# Mutating a minibinder against an HxlR-family regulator

The target was an HxlR-family transcriptional regulator from Halobacteria.

Target sequence: MSSTESRLTHGWNGTVAHPQASLISMTDLFGRKWCPVVLYRVLRDGPMGFSELKRDIDGISGKMLTESLDTLETGYGLVERSVVSDRPFRVTYEPTERGESLDPLLGEMLDWATEHMDPEVA

Starting binder: MSNIEKMSKKEKEFLEKIIKKAEELGADDLYDVLMEERSDFGGELSENFYDEVEELSKKRKKQ

In silico complex, binder last:
């Protein structure tokens, strides 16, 4: 058993009371166009300010970045905002420990998409 | 028509609040202030509002 544990050894590590609700919650996050993109950039290049993120994410609007950061920070606790200077007032975004825990999942999603999908360049 | 002319009166008043607070805090990037204050607006902010914030923030960074 232990030497041949399934491909699921890293995916499920406990009791899940509501697996359908959990999957739907993941879909709410990853089904949004910009949230996974913003999270990826913060994981790779954080800490970053708002305008740095907007510049580095091709095609994102200020509105979409604002909504994505709110979702990531207040909705899922994956990103945190830090005031890094009071004068001049400056803020950066960086991943939480919870956000960092998604890095392997994002990596697997990117690998799969590169192999099996035909991503368009916007 | 400019981004400002396309915004509602409520949005124009909120933008003025953001600008004033940015001056008080010495913020170069208006988005840093906006992200702290936007819940106070009580509604969805338009694309024109965000476009104006972007333009003003770029001007402030050049100073």
């Amino acid at each position: 058993m232990s030497s041949t544990e399934s491909r699921l050894t890293h995916g499920w590590n406990g009791t899940v009371a509501h697996p359908q609700a959990s999957l739907i919650s993941m879909t709410d996050l990853f089904g949004r166009k910009w949230c996974p993109v913003v999270l990826y950039r913060v994981l790779r290049d954080g800490p970053m300010g708002f305008s740095e993120l907007k510049r580095d994410i091709d095609g994102i609007s200020g509105k979409m970045l604002t909504e994505s950061l709110d979702t990531l920070e207040t909705g899922y606790g994956l990103v945190e905002r830090s005031v890094v200077s009071d004068r001049p007032f400056r803020v950066t975004y960086e991943p939480t420990e919870r956000g960092e825990s998604l890095d392997p999942l994002l990596g697997e999603m990117l690998d799969w998409a590169t192999e099996h999908m035909d991503p368009e360049v916007a | 028509m400019s981004n400002i002319e396309k915004m509602s009166k409520k949005e124009k008043e909120f933008l003025e609040k953001i600008i004033k607070k940015a001056e008080e805090l010495g913020a170069d990037d208006l988005y840093d202030v906006l992200m702290e204050e936007r819940s106070d607006f009580g509604g969805e902010l338009s694309e024109n509002f965000y476009d104006e914030v972007e333009e003003l923030s770029k001007k402030r960074k050049k100073q």

All structures and changes in binding described here were computed predictions, not measurements.

## Round 1: glutamine in place of Arg38, isoleucine in place of Glu47, tyrosine in place of Glu54

The binder's Arg38 touched target Thr66 and formed a salt bridge with target Asp70, while its Glu47 and Glu54 lay against target Lys63 and Lys54, respectively. The predicted effect on binding was strongly negative, so the starting binder remained the working design. Ile47 and Tyr54 kept their lysine contacts, but Gln38 lost the bridge, a plausible cause.

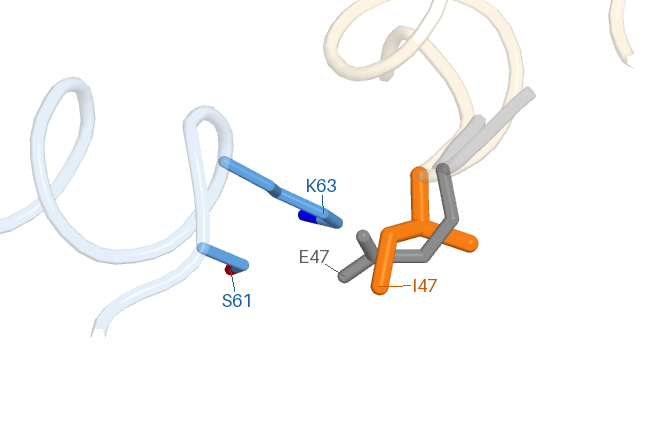
Isoleucine in place of Glu47 near target Ser61 and Lys63, with the old side chain gray, the new orange and target residues blue. These views use one predicted model apiece and draw its polar contacts as dashes; the description keeps to bonds found in a majority of the models.

## Round 2: tyrosine in place of Leu25, glutamate in place of Gly26, leucine in place of Lys61

Binder Leu25 rested on target Phe89, their backbones hydrogen-bonded; binder Gly26 and Lys61 only grazed the target. The variant was predicted to bind about as well as the working design and was set aside. Tyr25 preserved the Phe89 contacts, and Glu26 added a salt bridge to target Arg87, without net benefit.

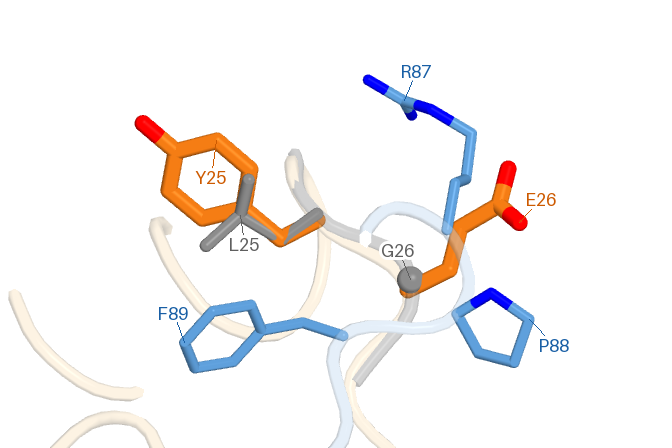
Tyrosine in place of Leu25 and glutamate in place of Gly26, near target Arg87, Pro88 and Phe89.

## Round 3: glutamate in place of Met35, arginine in place of Glu47

Met35, in the binder's second helix, contacted target Phe50 and Thr66; binder Glu47 touched target Lys63. Predicted affinity came out far behind the working design's. No reliable bound arrangement emerged, though burying a charge beside an aromatic ring may have been costly.

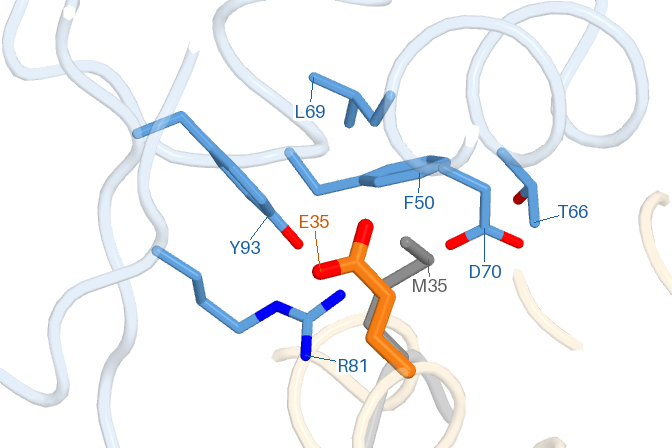
Glutamate in place of Met35, overlaid on the earlier pose near target Phe50, Thr66 and Leu69.

## Round 4: arginine in place of Ala27, glycine in place of Glu36, tryptophan in place of Arg38

Binder Ala27 and Glu36 touched target Phe89, and binder Glu36 and Arg38 paired with target Arg81 and Asp70. The modelled effect on binding was severely negative. The variant could not be placed with confidence; removing both charged partners or loosening the helix with glycine might explain why.

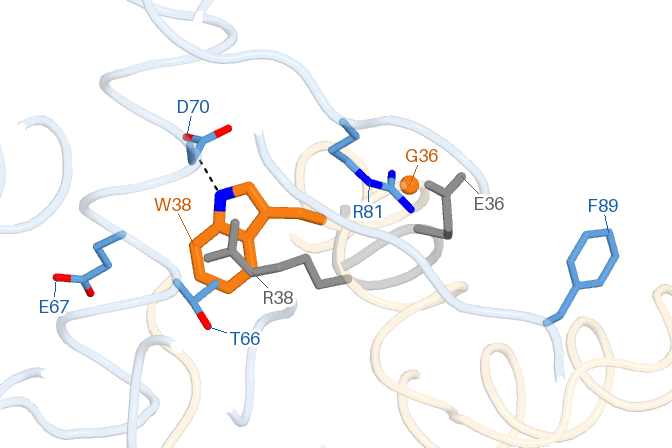
Tryptophan in place of Arg38 and glycine in place of Glu36, near target Asp70, Arg81 and Phe89.

## Round 5: lysine in place of Leu25, phenylalanine in place of Tyr31

Leu25, in the binder's first helix, met target Phe89; Tyr31, in its second, met target Phe50 and Gly62. The variant was expected to bind more avidly and became the working design. Both new residues kept the old contacts, leaving the gain unexplained.

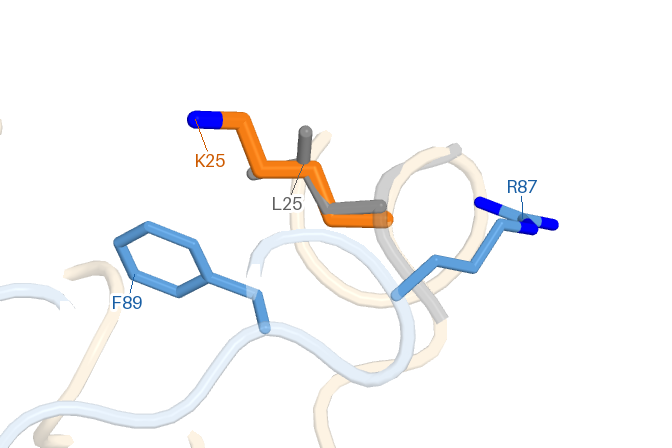
Lysine in place of Leu25, near target Arg87 and Phe89.

## Round 6: isoleucine in place of both Phe31 and Glu54

Binder Phe31 spanned target Phe50 and Gly62, and binder Glu54 now formed a salt bridge with target Lys54. Computed affinity fell behind the working design's. Ile31 no longer reached Gly62 and Ile54 could not pair with a charge; either loss may have outweighed contacts gained elsewhere.

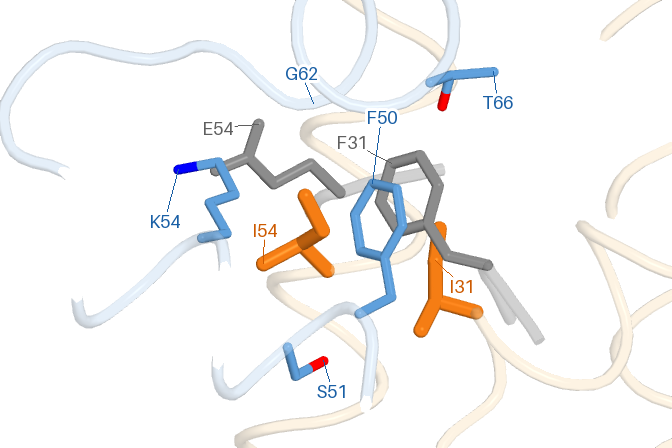
Isoleucine in place of Phe31 and Glu54, near target Phe50, Lys54 and Gly62.

## Round 7: glutamate in place of Gly26, aspartate in place of Glu54, glutamine in place of Lys61

Binder Gly26 skimmed target Pro88 and Phe89, binder Glu54 paired with target Lys54, and binder Lys61 hydrogen-bonded to target Ser51. The predicted effect on binding was positive, and all three mutations were kept. Glu26 bridged to target Arg87, Asp54 retained the lysine pairing, and Gln61 made little contact. Added negative charge may have suited this basic surface, although Glu26 had brought no net gain in round 2.

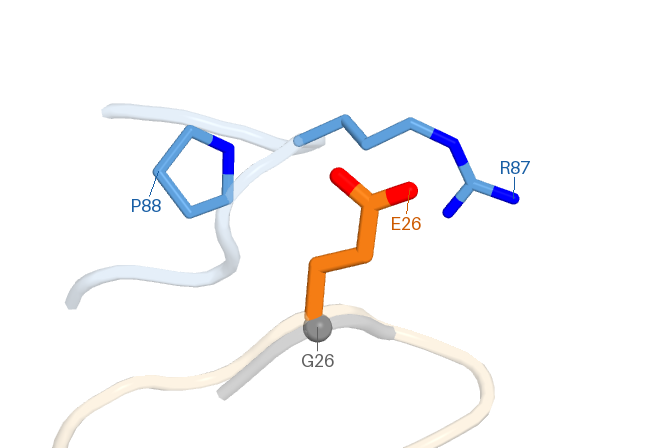
Glutamate in place of Gly26, near target Arg87 and Pro88.

## Round 8: glycine in place of Glu26, lysine in place of Asp28, tyrosine in place of Phe31

The binder's loop residues Glu26 and Asp28 paired with target Arg87 and Arg90, and its Phe31 covered target Phe50 and Gly62. The variant was predicted to bind much like the working design and was not adopted. Tyr31 kept the ring contacts while both salt bridges vanished, suggesting they were dispensable.

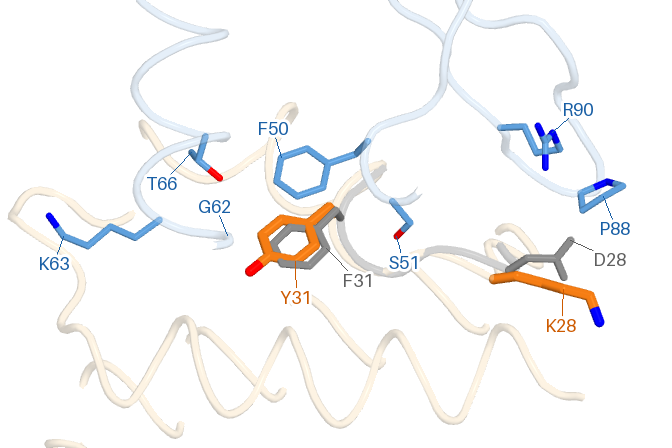
Tyrosine in place of Phe31 and lysine in place of Asp28, near target Phe50, Gly62 and Arg90.

## Round 9: histidine in place of Phe31, phenylalanine in place of Leu45, lysine in place of Tyr50

Binder Phe31 and Tyr50 together covered target Phe50, Gly62, Lys63 and Thr66; binder Leu45 brushed Lys63. Modelled affinity came out far behind. His31 kept its neighbours and Phe45 found none, while Lys50 traded Gly62 and Thr66 for a bridge to target Glu67. Poorer aromatic packing probably hurt, as may the hydrogen bonds lost by binder Asp29 and Asp32.

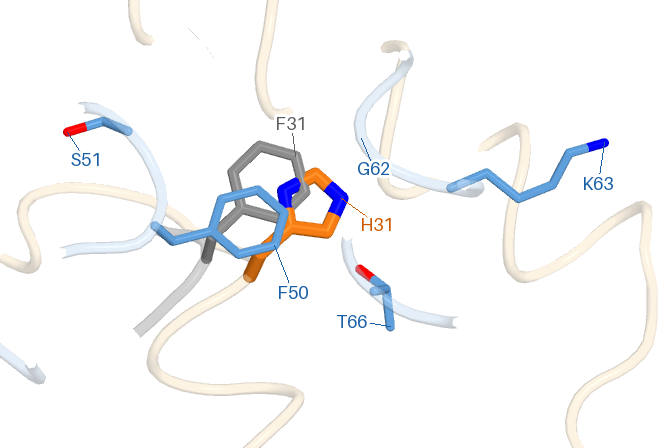
Histidine in place of Phe31, near target Phe50 and Gly62.

## Round 10: phenylalanine in place of Glu26, glutamine in place of Asp32

Binder Glu26 paired with target Arg87, and binder Asp32 hydrogen-bonded to the backbone of target Val91. The computed effect on binding was negative. Phe26 stayed in contact without the bridge, and Gln32 bonded to the backbones of target Phe89 and Val91. Since Glu26 had seemed dispensable, losing the short, charged aspartate was a likelier cause.

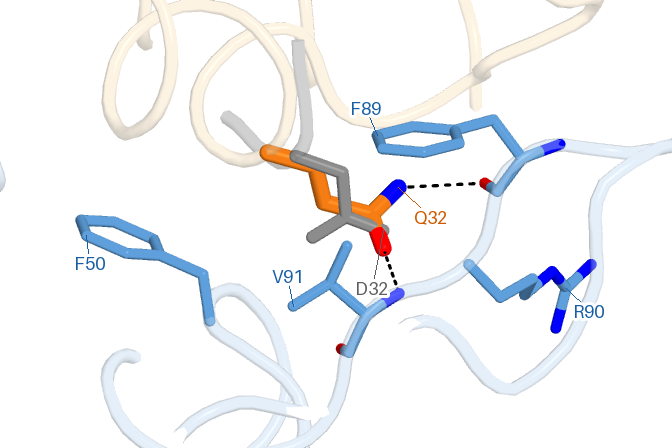
Glutamine in place of Asp32, near target Phe89, Arg90 and Val91.

## Round 11: tyrosine in place of Asp28, methionine in place of Asp32, threonine in place of Gln61

Binder Asp28 and Asp32 engaged target Arg90 and Val91, while binder Gln61 hardly reached the target. The variant was expected to bind far less avidly than the working design. Tyr28 and Thr61 made no lasting contact, and Met32 nestled against Val91 without the hydrogen bond, again suggesting that aspartate mattered there.

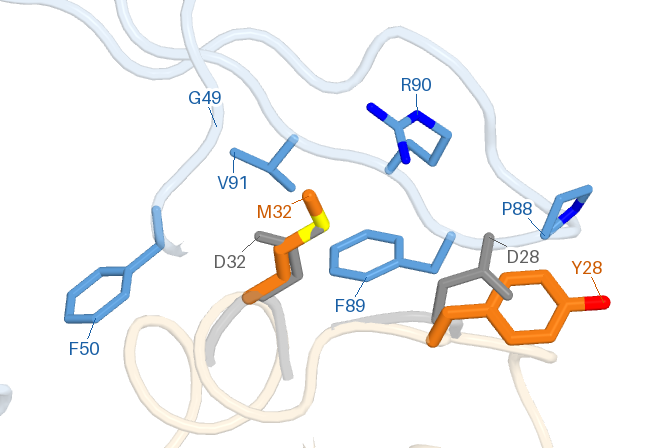
Methionine in place of Asp32 and tyrosine in place of Asp28, near target Phe89, Arg90 and Val91.

## Round 12: arginine in place of Ala27, asparagine in place of Asp29

Binder Ala27 touched target Phe89, and binder Asp29 hydrogen-bonded to the side chain and backbone of target Ser51. Predicted affinity trailed by a wide margin. Arg27 bonded to Phe89's backbone, but Asn29 lost its backbone bond and binder Glu26 its bridge. A more positive loop may have fitted poorly beside the target's arginines.

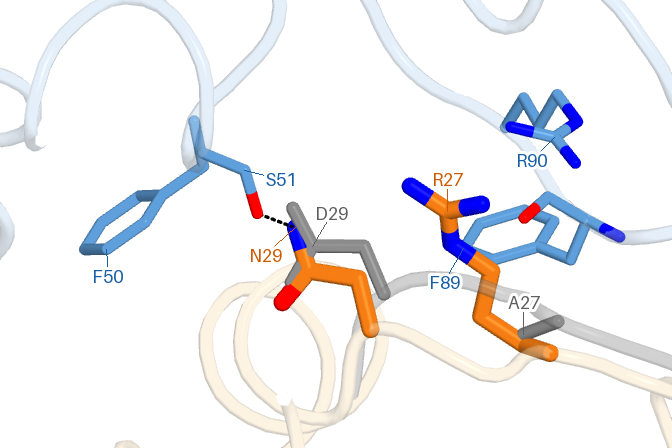
Arginine in place of Ala27 and asparagine in place of Asp29, near target Ser51 and Phe89.

## Round 13: methionine in place of Glu36, asparagine in place of Lys62

Binder Glu36 bridged to target Arg81 and touched target Phe89; binder Lys62 had no stable partner. The modelled effect on binding was positive, and both mutations entered the working design. Met36 lay against target Arg81, Phe89 and Val91, and binder Met35 gained contact with target Leu69 and a backbone hydrogen bond with Arg81. With Asn62 also unengaged, hydrophobic packing plausibly repaid the lost bridge, though neither mutation was tested alone.

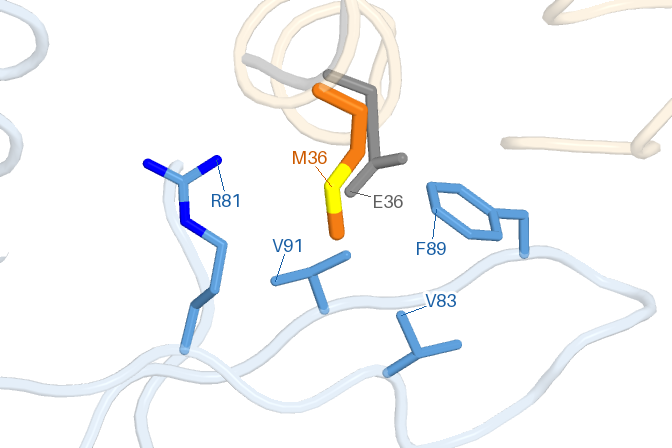
Methionine in place of Glu36, near target Arg81, Val83, Phe89 and Val91.

## Round 14: leucine in place of both Lys25 and Met36, phenylalanine in place of Tyr50

Binder Lys25 and Met36 shared target Phe89, and binder Tyr50 covered target Gly62, Lys63 and Thr66. The variant was predicted to bind less avidly than the working design. Leu25 and Phe50 preserved their contacts, but Leu36 lost target Val91 and only grazed Arg81 and Phe89, perhaps lacking methionine's reach.

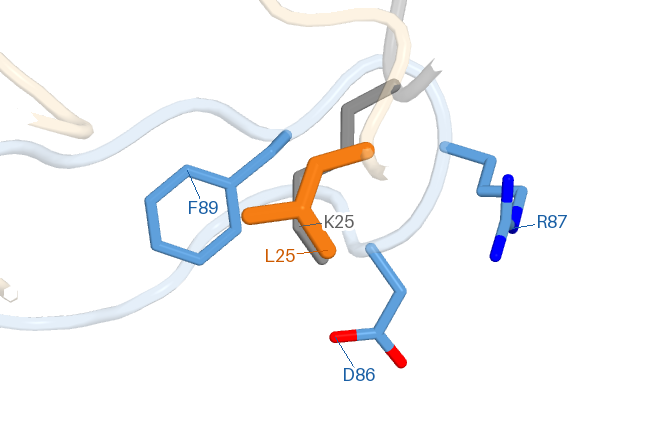
Leucine in place of Lys25, near target Asp86, Arg87 and Phe89.

## Round 15: aspartate in place of Glu47, threonine in place of Ser57

In the binder's third helix, Ser57 had no regular partner and Glu47 touched target Lys63. Computed affinity came out even, and the working design stood. Asp47 formed a salt bridge with Lys63, possibly offset by the cost of shedding water, and Thr57 scarcely reached target Ser51.

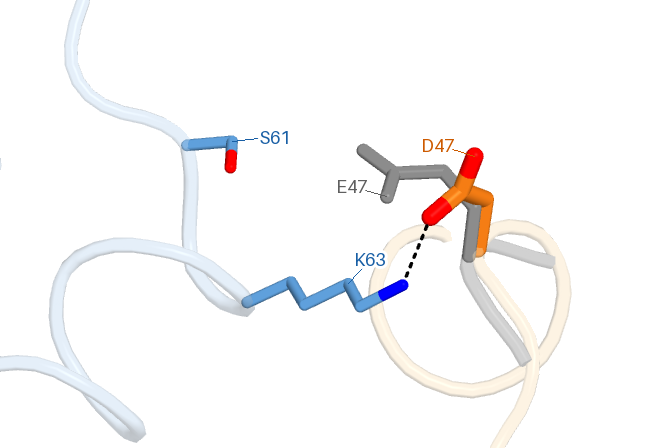
Aspartate in place of Glu47, near target Ser61 and Lys63.

## Round 16: leucine in place of Arg38, proline in place of Leu45

Binder Arg38 engaged target Thr66 and Asp70, and binder Leu45 brushed target Lys63. The predicted effect on binding was negative. Pro45 remained peripheral, while Leu38 lost the Asp70 bridge, a likely cost, as in round 1.

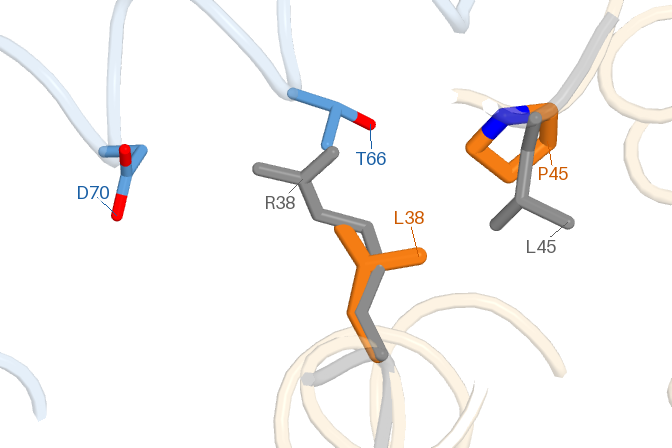
Leucine in place of Arg38 and proline in place of Leu45, with target Thr66 and Asp70.

## The final design and what the target wanted

The best design came from round 13, carried the mutations of rounds 5, 7 and 13, and was predicted to bind far better than the start, with a confidently modelled interface.

Final binder: MSNIEKMSKKEKEFLEKIIKKAEEKEADDLFDVLMMERSDFGGELSENFYDEVDELSKKRQNQ

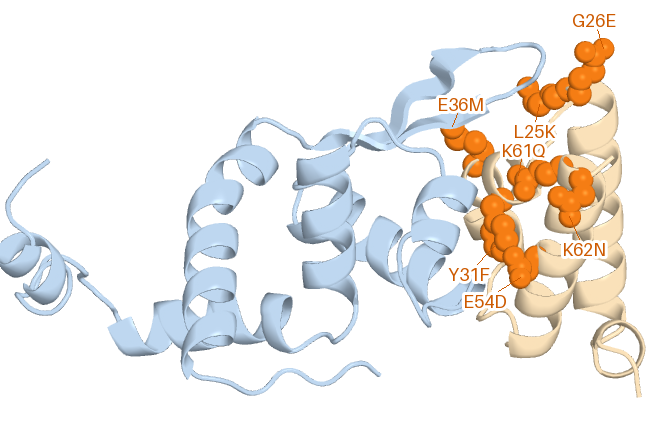
The final complex, with the target pale blue, the binder pale orange and mutated side chains as orange spheres.

The predictions favored a nonpolar core on the binder: phenylalanine or tyrosine at 31 and tyrosine at 50 over the target's Phe50, Gly62 and Thr66, and long, flexible methionines at 35 and 36 reaching its Leu69, Phe89 and Val91. Around this core they favored aspartates at 29 and 32, hydrogen-bonded to target Ser51 and Val91, and arginine at 38 opposite target Asp70. Binder position 25 held its backbone bond to target Phe89 with every side chain tried, while salt bridges from positions 26, 28 and 47 appeared optional.

Predicted binding suffered in variants with arginine at 27, isoleucine or histidine at 31, a charge at 35 or 50, glycine or leucine at 36, or no charge at 29, 32 or 38. Because mutations always came in groups, each of these preferences remained an inference.